# A helical minibinder against a DUF6922 domain

## The starting design

The target is a DUF6922 domain-containing protein from Planctomycetota.

Target sequence: MISDTVKDIISPCLWGAAVRLLDLEADKFLIIERLLEHGGDRQIEFVLSNYEYADIIRVVRESSYLSSKTVNYWCLFFNLKRENTRCFQKQYRHLSPPF

Starting minibinder, 73 residues: SNKELVEKVAELAEEIAEADDDDEKKELMKKLKKYLNEILKKKRSDPNVRQALIIIFRVFQSVGPDFLFANLQ

All structures and binding effects described here are computed, and none has been measured.

The binder meets a mostly helical surface. Its helix 2 places L36 and L40 against target Y53, F77 and F78, while K33 and N37 hydrogen-bond to target N79. In the following loop, binder R44 bonds to the backbone of target L48, S49 and Y51. Helix 3 lays L53, I54, F57 and F60 across a stretch including target L48, W74 and F77, with R58 and Q61 reaching acidic target residues. Helix 4 covers target N72, Y73 and L76.

Each mutant is compared with the parent sequence, the best design up to that point. Mutations always refer to the binder.

## The loops and flanking contacts

R44Q is predicted to leave binding about unchanged, so the parent sequence stays. Glutamine gives up the bonds to target L48 and S49 but bonds to the backbone of Y51 and Y53, an exchange that appears roughly even.

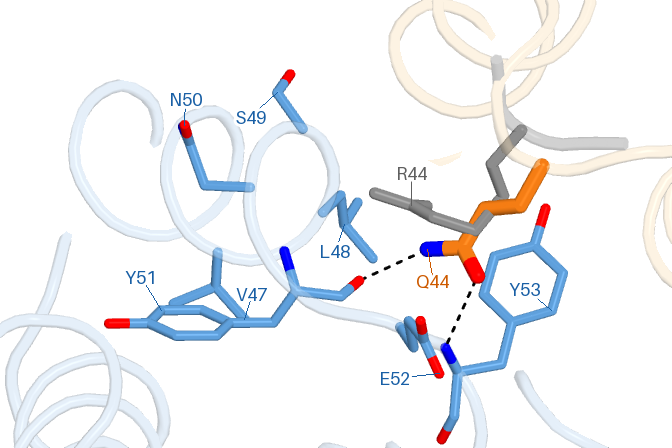
R44Q beside target L48, S49, Y51 and Y53, with the old side chain gray, the new one orange and target residues blue. The close-ups each come from a single predicted structure, whose polar contacts are dashed; the text counts only contacts that most of the models share.

Q73I, at the binder's C-terminus, is expected to hurt and is dropped. Isoleucine packs against target L76, which glutamine only grazed. However, binder I54 and F57 both lose target L48, so the gain at the edge may cost packing in the center.

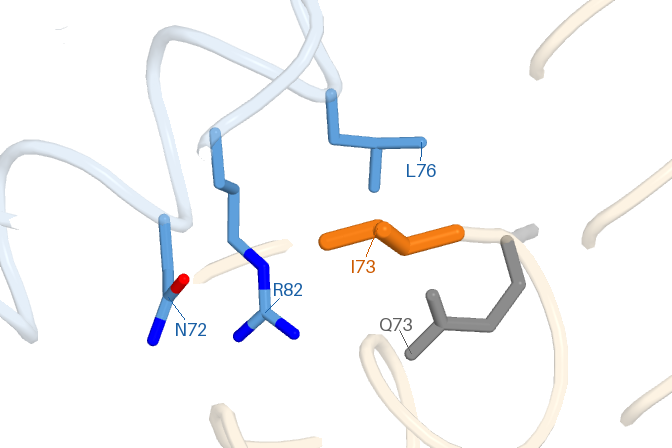
Q73I with target N72, L76 and R82.

The K42W and I54N mutant is predicted to bind far worse. Loop position 42 hardly reaches target Y53 with either side chain. In helix 3, polar asparagine keeps target E45 but loses the nonpolar contact with L48. That is a plausible cost, although the two mutations are not separated.

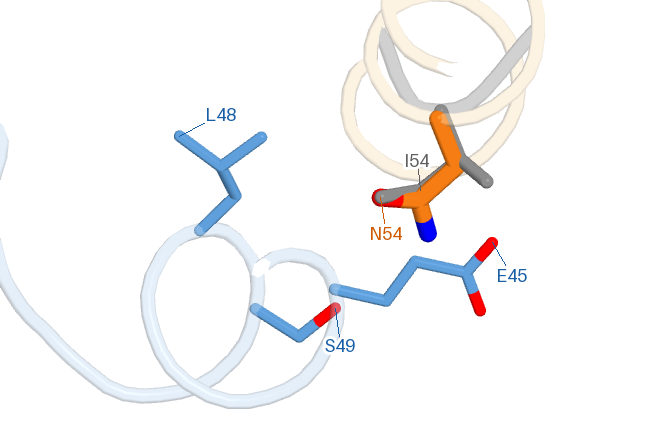
I54N with target E45, L48 and S49.

L68Y, in helix 4, is also expected to hurt badly. Leucine rests on target Y73, whereas tyrosine lies against L76. New salt bridges form elsewhere, but binder L53 and I54 lose target L48, suggesting that the larger ring shifts the binder off useful packing.

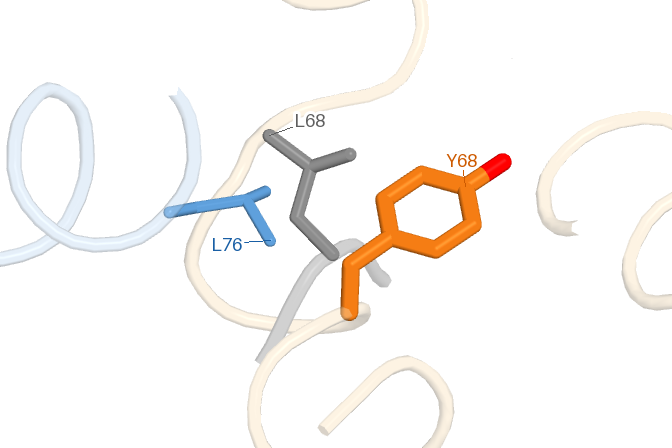
L68Y near target L76, with the old binder overlaid on the new pose.

Together, R50A and F69V are predicted to bind worse. Position 50 in helix 3 only skims target S49 before and after. In helix 4, valine gives up most of the phenylalanine's packing on target N72, Y73 and L76. Neither mutation can be blamed individually, and the starting design remains the parent sequence.

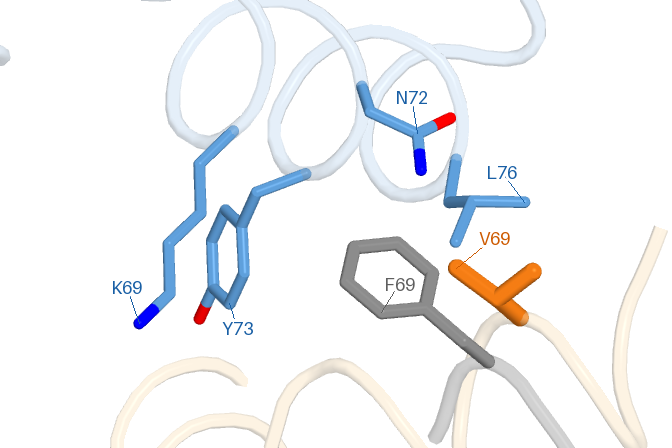
F69V with target K69, N72, Y73 and L76.

## The faces of helices 2 and 3

I54H is expected to hurt. Like asparagine, histidine keeps target E45 and loses L48, and neighboring binder L53 loses L48 too. A polar ring seems poorly suited to this partly nonpolar spot.

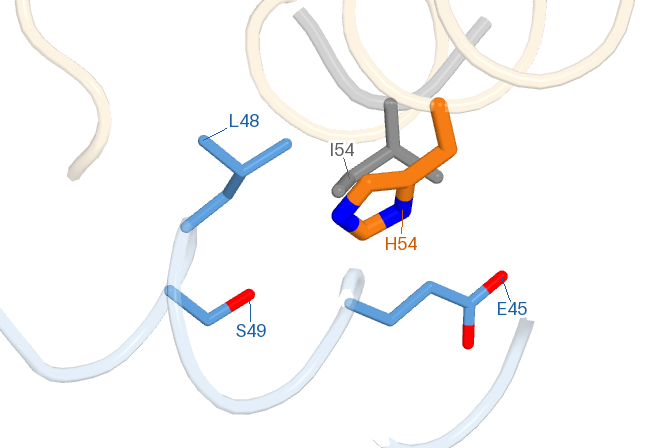
I54H with target E45, L48 and S49.

The L53S mutant is predicted to bind far worse. Leucine fits among target L48, Y53 and F77, while serine offers only a hydrogen bond to Y53. That bond probably cannot repay the loss of buried hydrophobic surface.

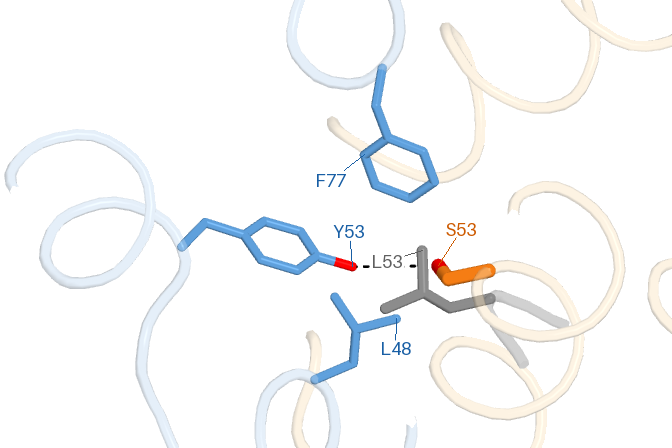
L53S with target L48, Y53 and F77.

For F57G, the prediction is again much worse binding. The phenylalanine spans target D41, I44, E45, L48 and W74, and glycine retains only a faint touch on F77. Removing the ring likely leaves a cavity, and glycine may also weaken helix 3.

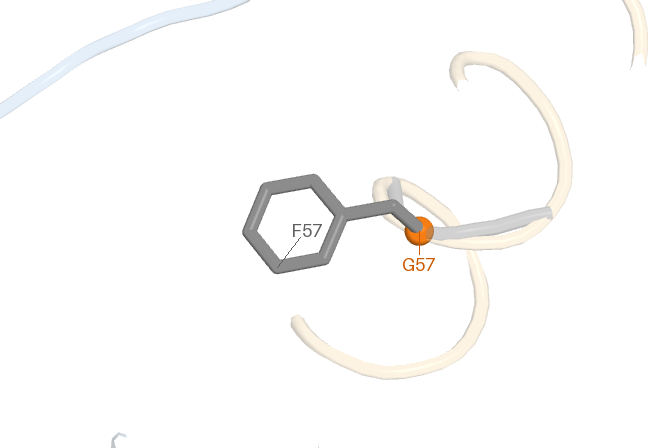
F57G, with the old binder overlaid on the new pose and no target residue near enough to draw.

L40Y, in helix 2, is expected to hurt. Tyrosine preserves the packing on target Y53 and F78 and adds a hydrogen bond to the backbone of F77. Binder L72 loses target L76, but the local contacts do not explain the decline.

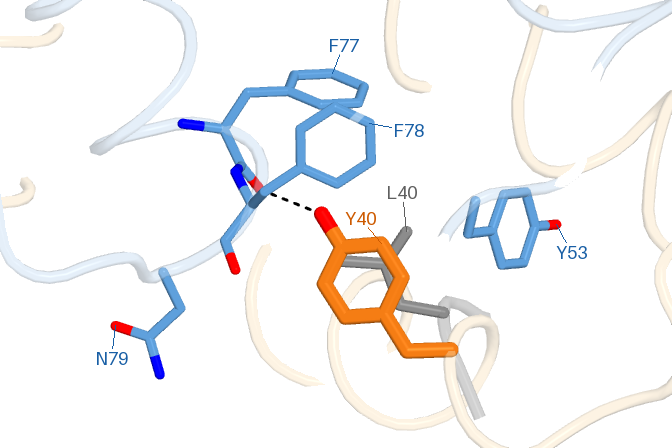
L40Y with target Y53, F77, F78 and N79.

One turn away, L36F is predicted to bind far worse. Both side chains pack on target F77, yet binder K33 and N37 lose their hydrogen bonds to target N79. The bulkier ring may hold helix 2 too far out for these bonds to form.

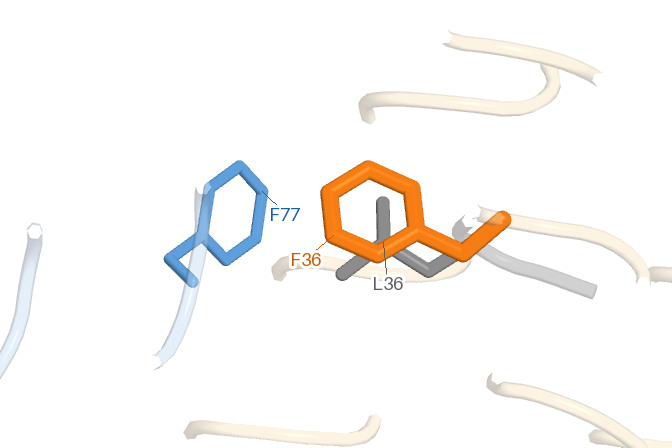
L36F against target F77.

F57I is expected to hurt, though less than glycine. Isoleucine still contacts target I44, L48 and W74 and adds F77, but leaves D41 and E45, while binder I54 loses target L48. A short, branched side chain may fill this site less well. None of these mutations is retained.

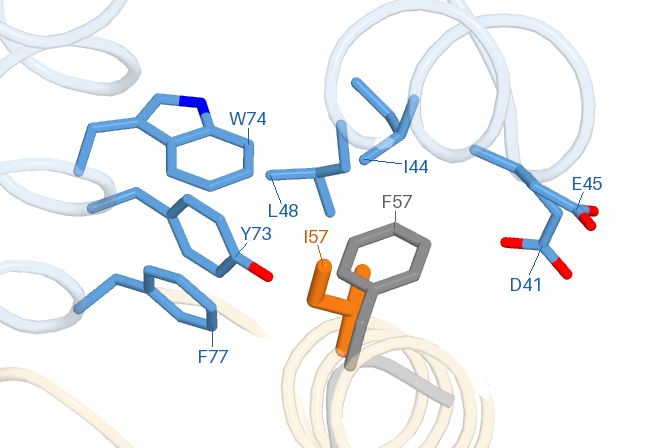
F57I among target D41, I44, E45, L48, Y73, W74 and F77.

## Helix 3 and its surroundings

The I54V and F69V mutant is predicted to bind better and becomes the parent sequence. V54 packs on target D41 and E45 instead of E45 and L48, and V69 makes only glancing contact with target N72 and R82. Binder F57 trades target D41 and L48 for F77, while binder R44 and R50 gain hydrogen bonds to target Y53 and S49, respectively. The smaller side chains may let the binder settle differently. Since F69V also appeared in a poorer mutant and I54V is not tested alone, the credit belongs to the pair.

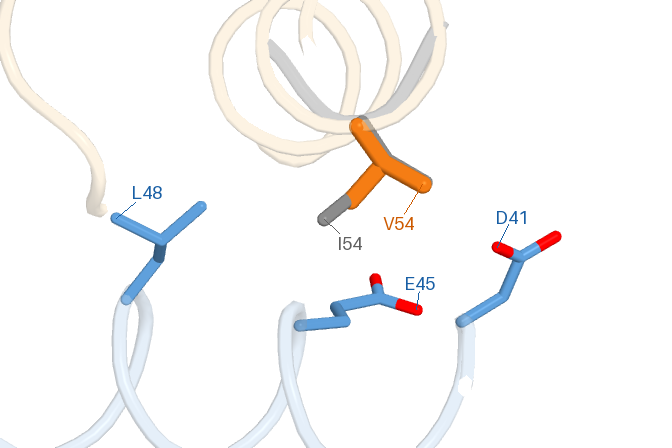
I54V with target D41, E45 and L48, the old binder overlaid on the new pose.

Q61K, in helix 3, is expected to help and is carried forward. In this parent sequence, glutamine simply packs on target Y73. Lysine does the same, and binder R44 gains contact with target L48. A positive charge may suit the acidic surface nearby, although lysine forms no salt bridge to confirm this.

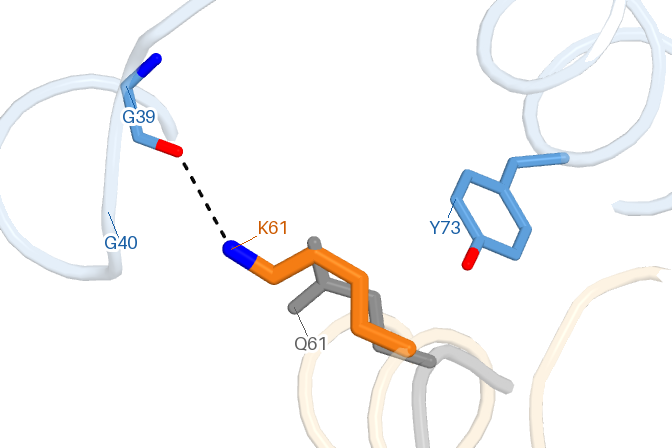
Q61K with target G39, G40 and Y73.

G64M is predicted to make little difference and is not kept. This loop position hardly meets target Y73 as either residue, so the added side chain apparently buries little. Elsewhere, binder V54 takes over target I44 from F57.

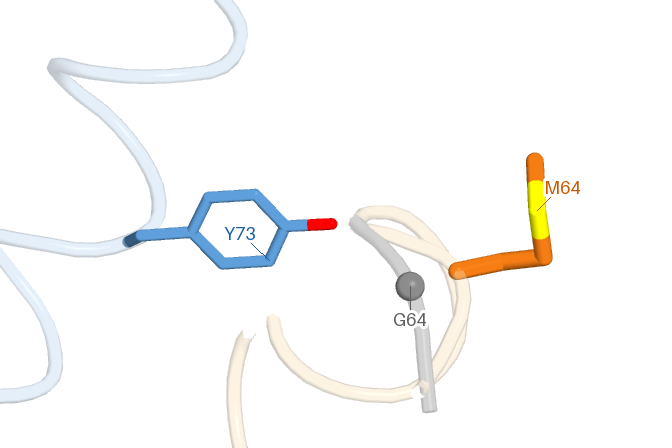
G64M near target Y73.

Combining N37H with K61F is expected to hurt severely. F61 keeps the packing on target Y73 and bonds to it through its backbone. H37 touches target N79 without the asparagine's hydrogen bond, and binder K33 loses both target L76 and N79. Disruption of this polar anchor is a likely cause, but removing the lysine at 61 may also contribute.

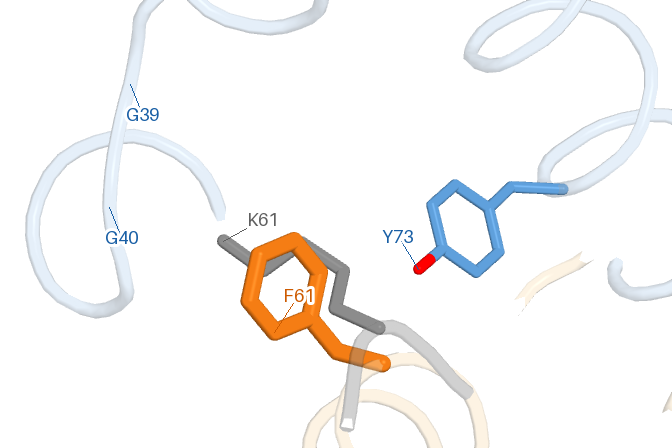
K61F with target G39, G40 and Y73.

R50V is predicted to bind better and joins the parent sequence. Arginine lies against target S49 and hydrogen-bonds to it, whereas valine packs on target E45 and L48. Nonpolar cover for L48 appears to be worth more than that bond. The alanine tried earlier, alongside F69V, made no such contact.

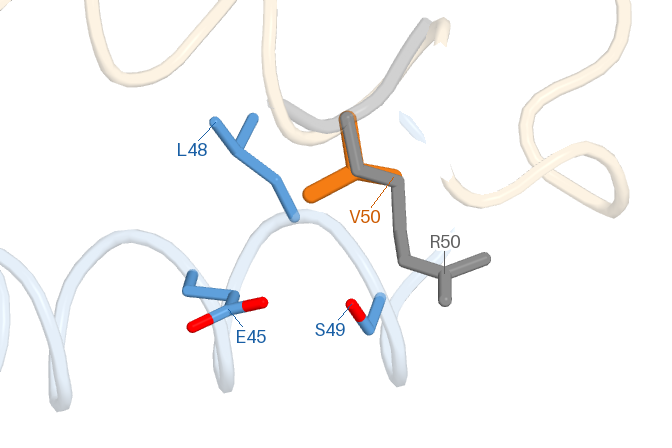
R50V with target E45, L48 and S49.

The F60P and L72K mutant is predicted to bind far worse. Proline exchanges packing on target L76 and F77 for contact with Y73 and may distort helix 3. In helix 4, lysine abandons target L76 and finds no stable partner. Both mutations uncover the same hydrophobic patch, so either could be responsible.

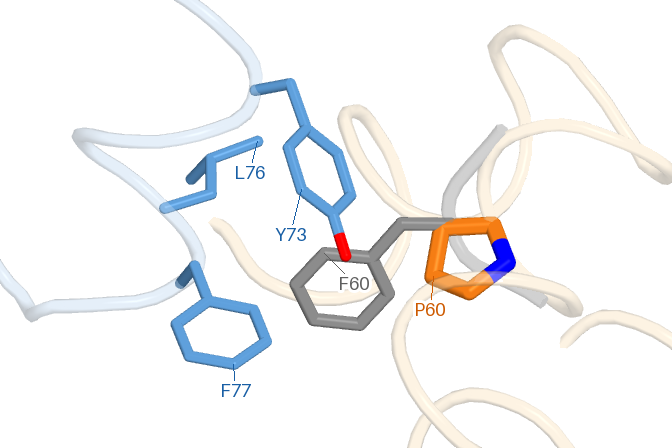
F60P with target Y73, L76 and F77.

L36F paired with V54T is expected to hurt greatly. Threonine keeps the valine's contacts with target D41 and E45, and F36 still rests on target F77, but binder K33 loses target L76 and N79. L36F alone also broke the bonding to N79 and may suffice to explain the result, leaving the effect of threonine uncertain.

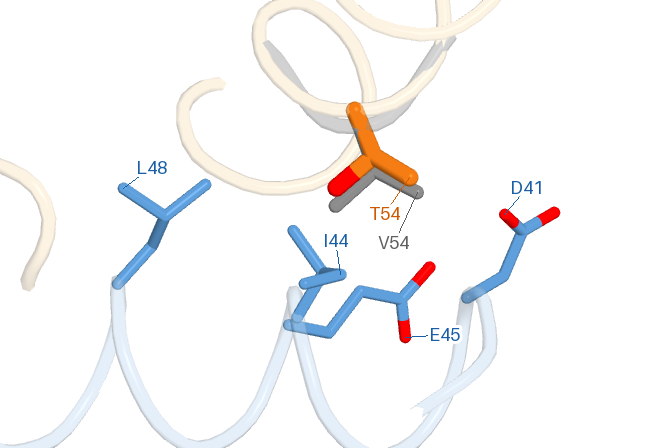
V54T with target D41, I44, E45 and L48.

F57M is predicted to bind about as well as the parent sequence, which stays. Methionine preserves contact with target Y73, W74 and F77, while binder V54 picks up the I44 contact it leaves. A long, flexible hydrophobic chain can apparently stand in for the ring in this background.

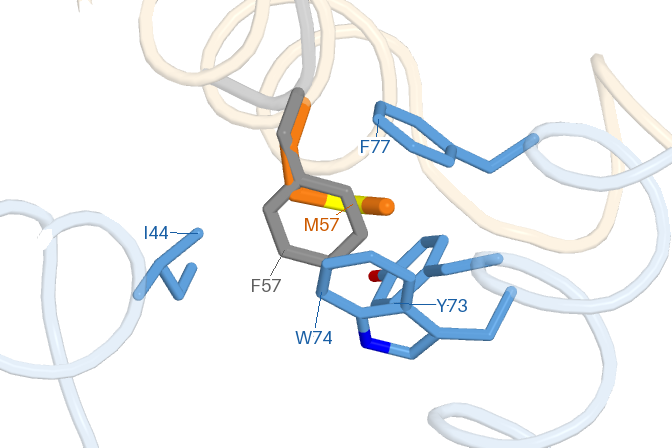
F57M with target I44, Y73, W74 and F77.

## The resulting interface

The best design carries R50V, I54V, Q61K and F69V. It is predicted to bind far better than the starting design, with a confidently modelled interface.

Final sequence: SNKELVEKVAELAEEIAEADDDDEKKELMKKLKKYLNEILKKKRSDPNVVQALVIIFRVFKSVGPDFLVANLQ

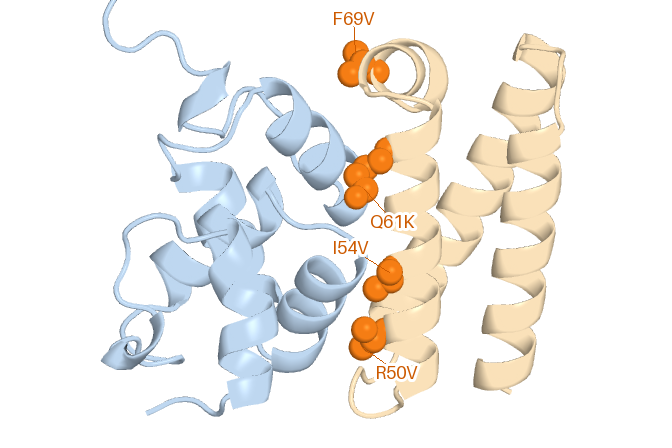
The final complex, with the target pale blue, the binder pale orange and side chains that differ from the start as orange spheres.

The predictions favor hydrophobic side chains of well-matched size over target L48, Y73, W74, L76 and F77. Binder position 53 suits leucine, and 57 suits phenylalanine or methionine. F60 and L72 are best retained over target L76, although they were changed only together. Valine is favored at binder position 50, and at 54 and 69 as a pair.

Around this core, the predictions favor binder K33 and N37 bonded to target N79, and lysine at 61 beside target Y73. Binder R58 stays paired with target D41, though it was never varied, and position 44 accepts arginine or glutamine as a donor to the target backbone.

The changes to avoid are aromatic replacements for binder L36, L40 and L68, serine at 53, glycine or isoleucine at 57, and probably polar residues at 54. A new hydrogen bond or edge contact is not expected to help when it costs central packing or the bonds to target N79.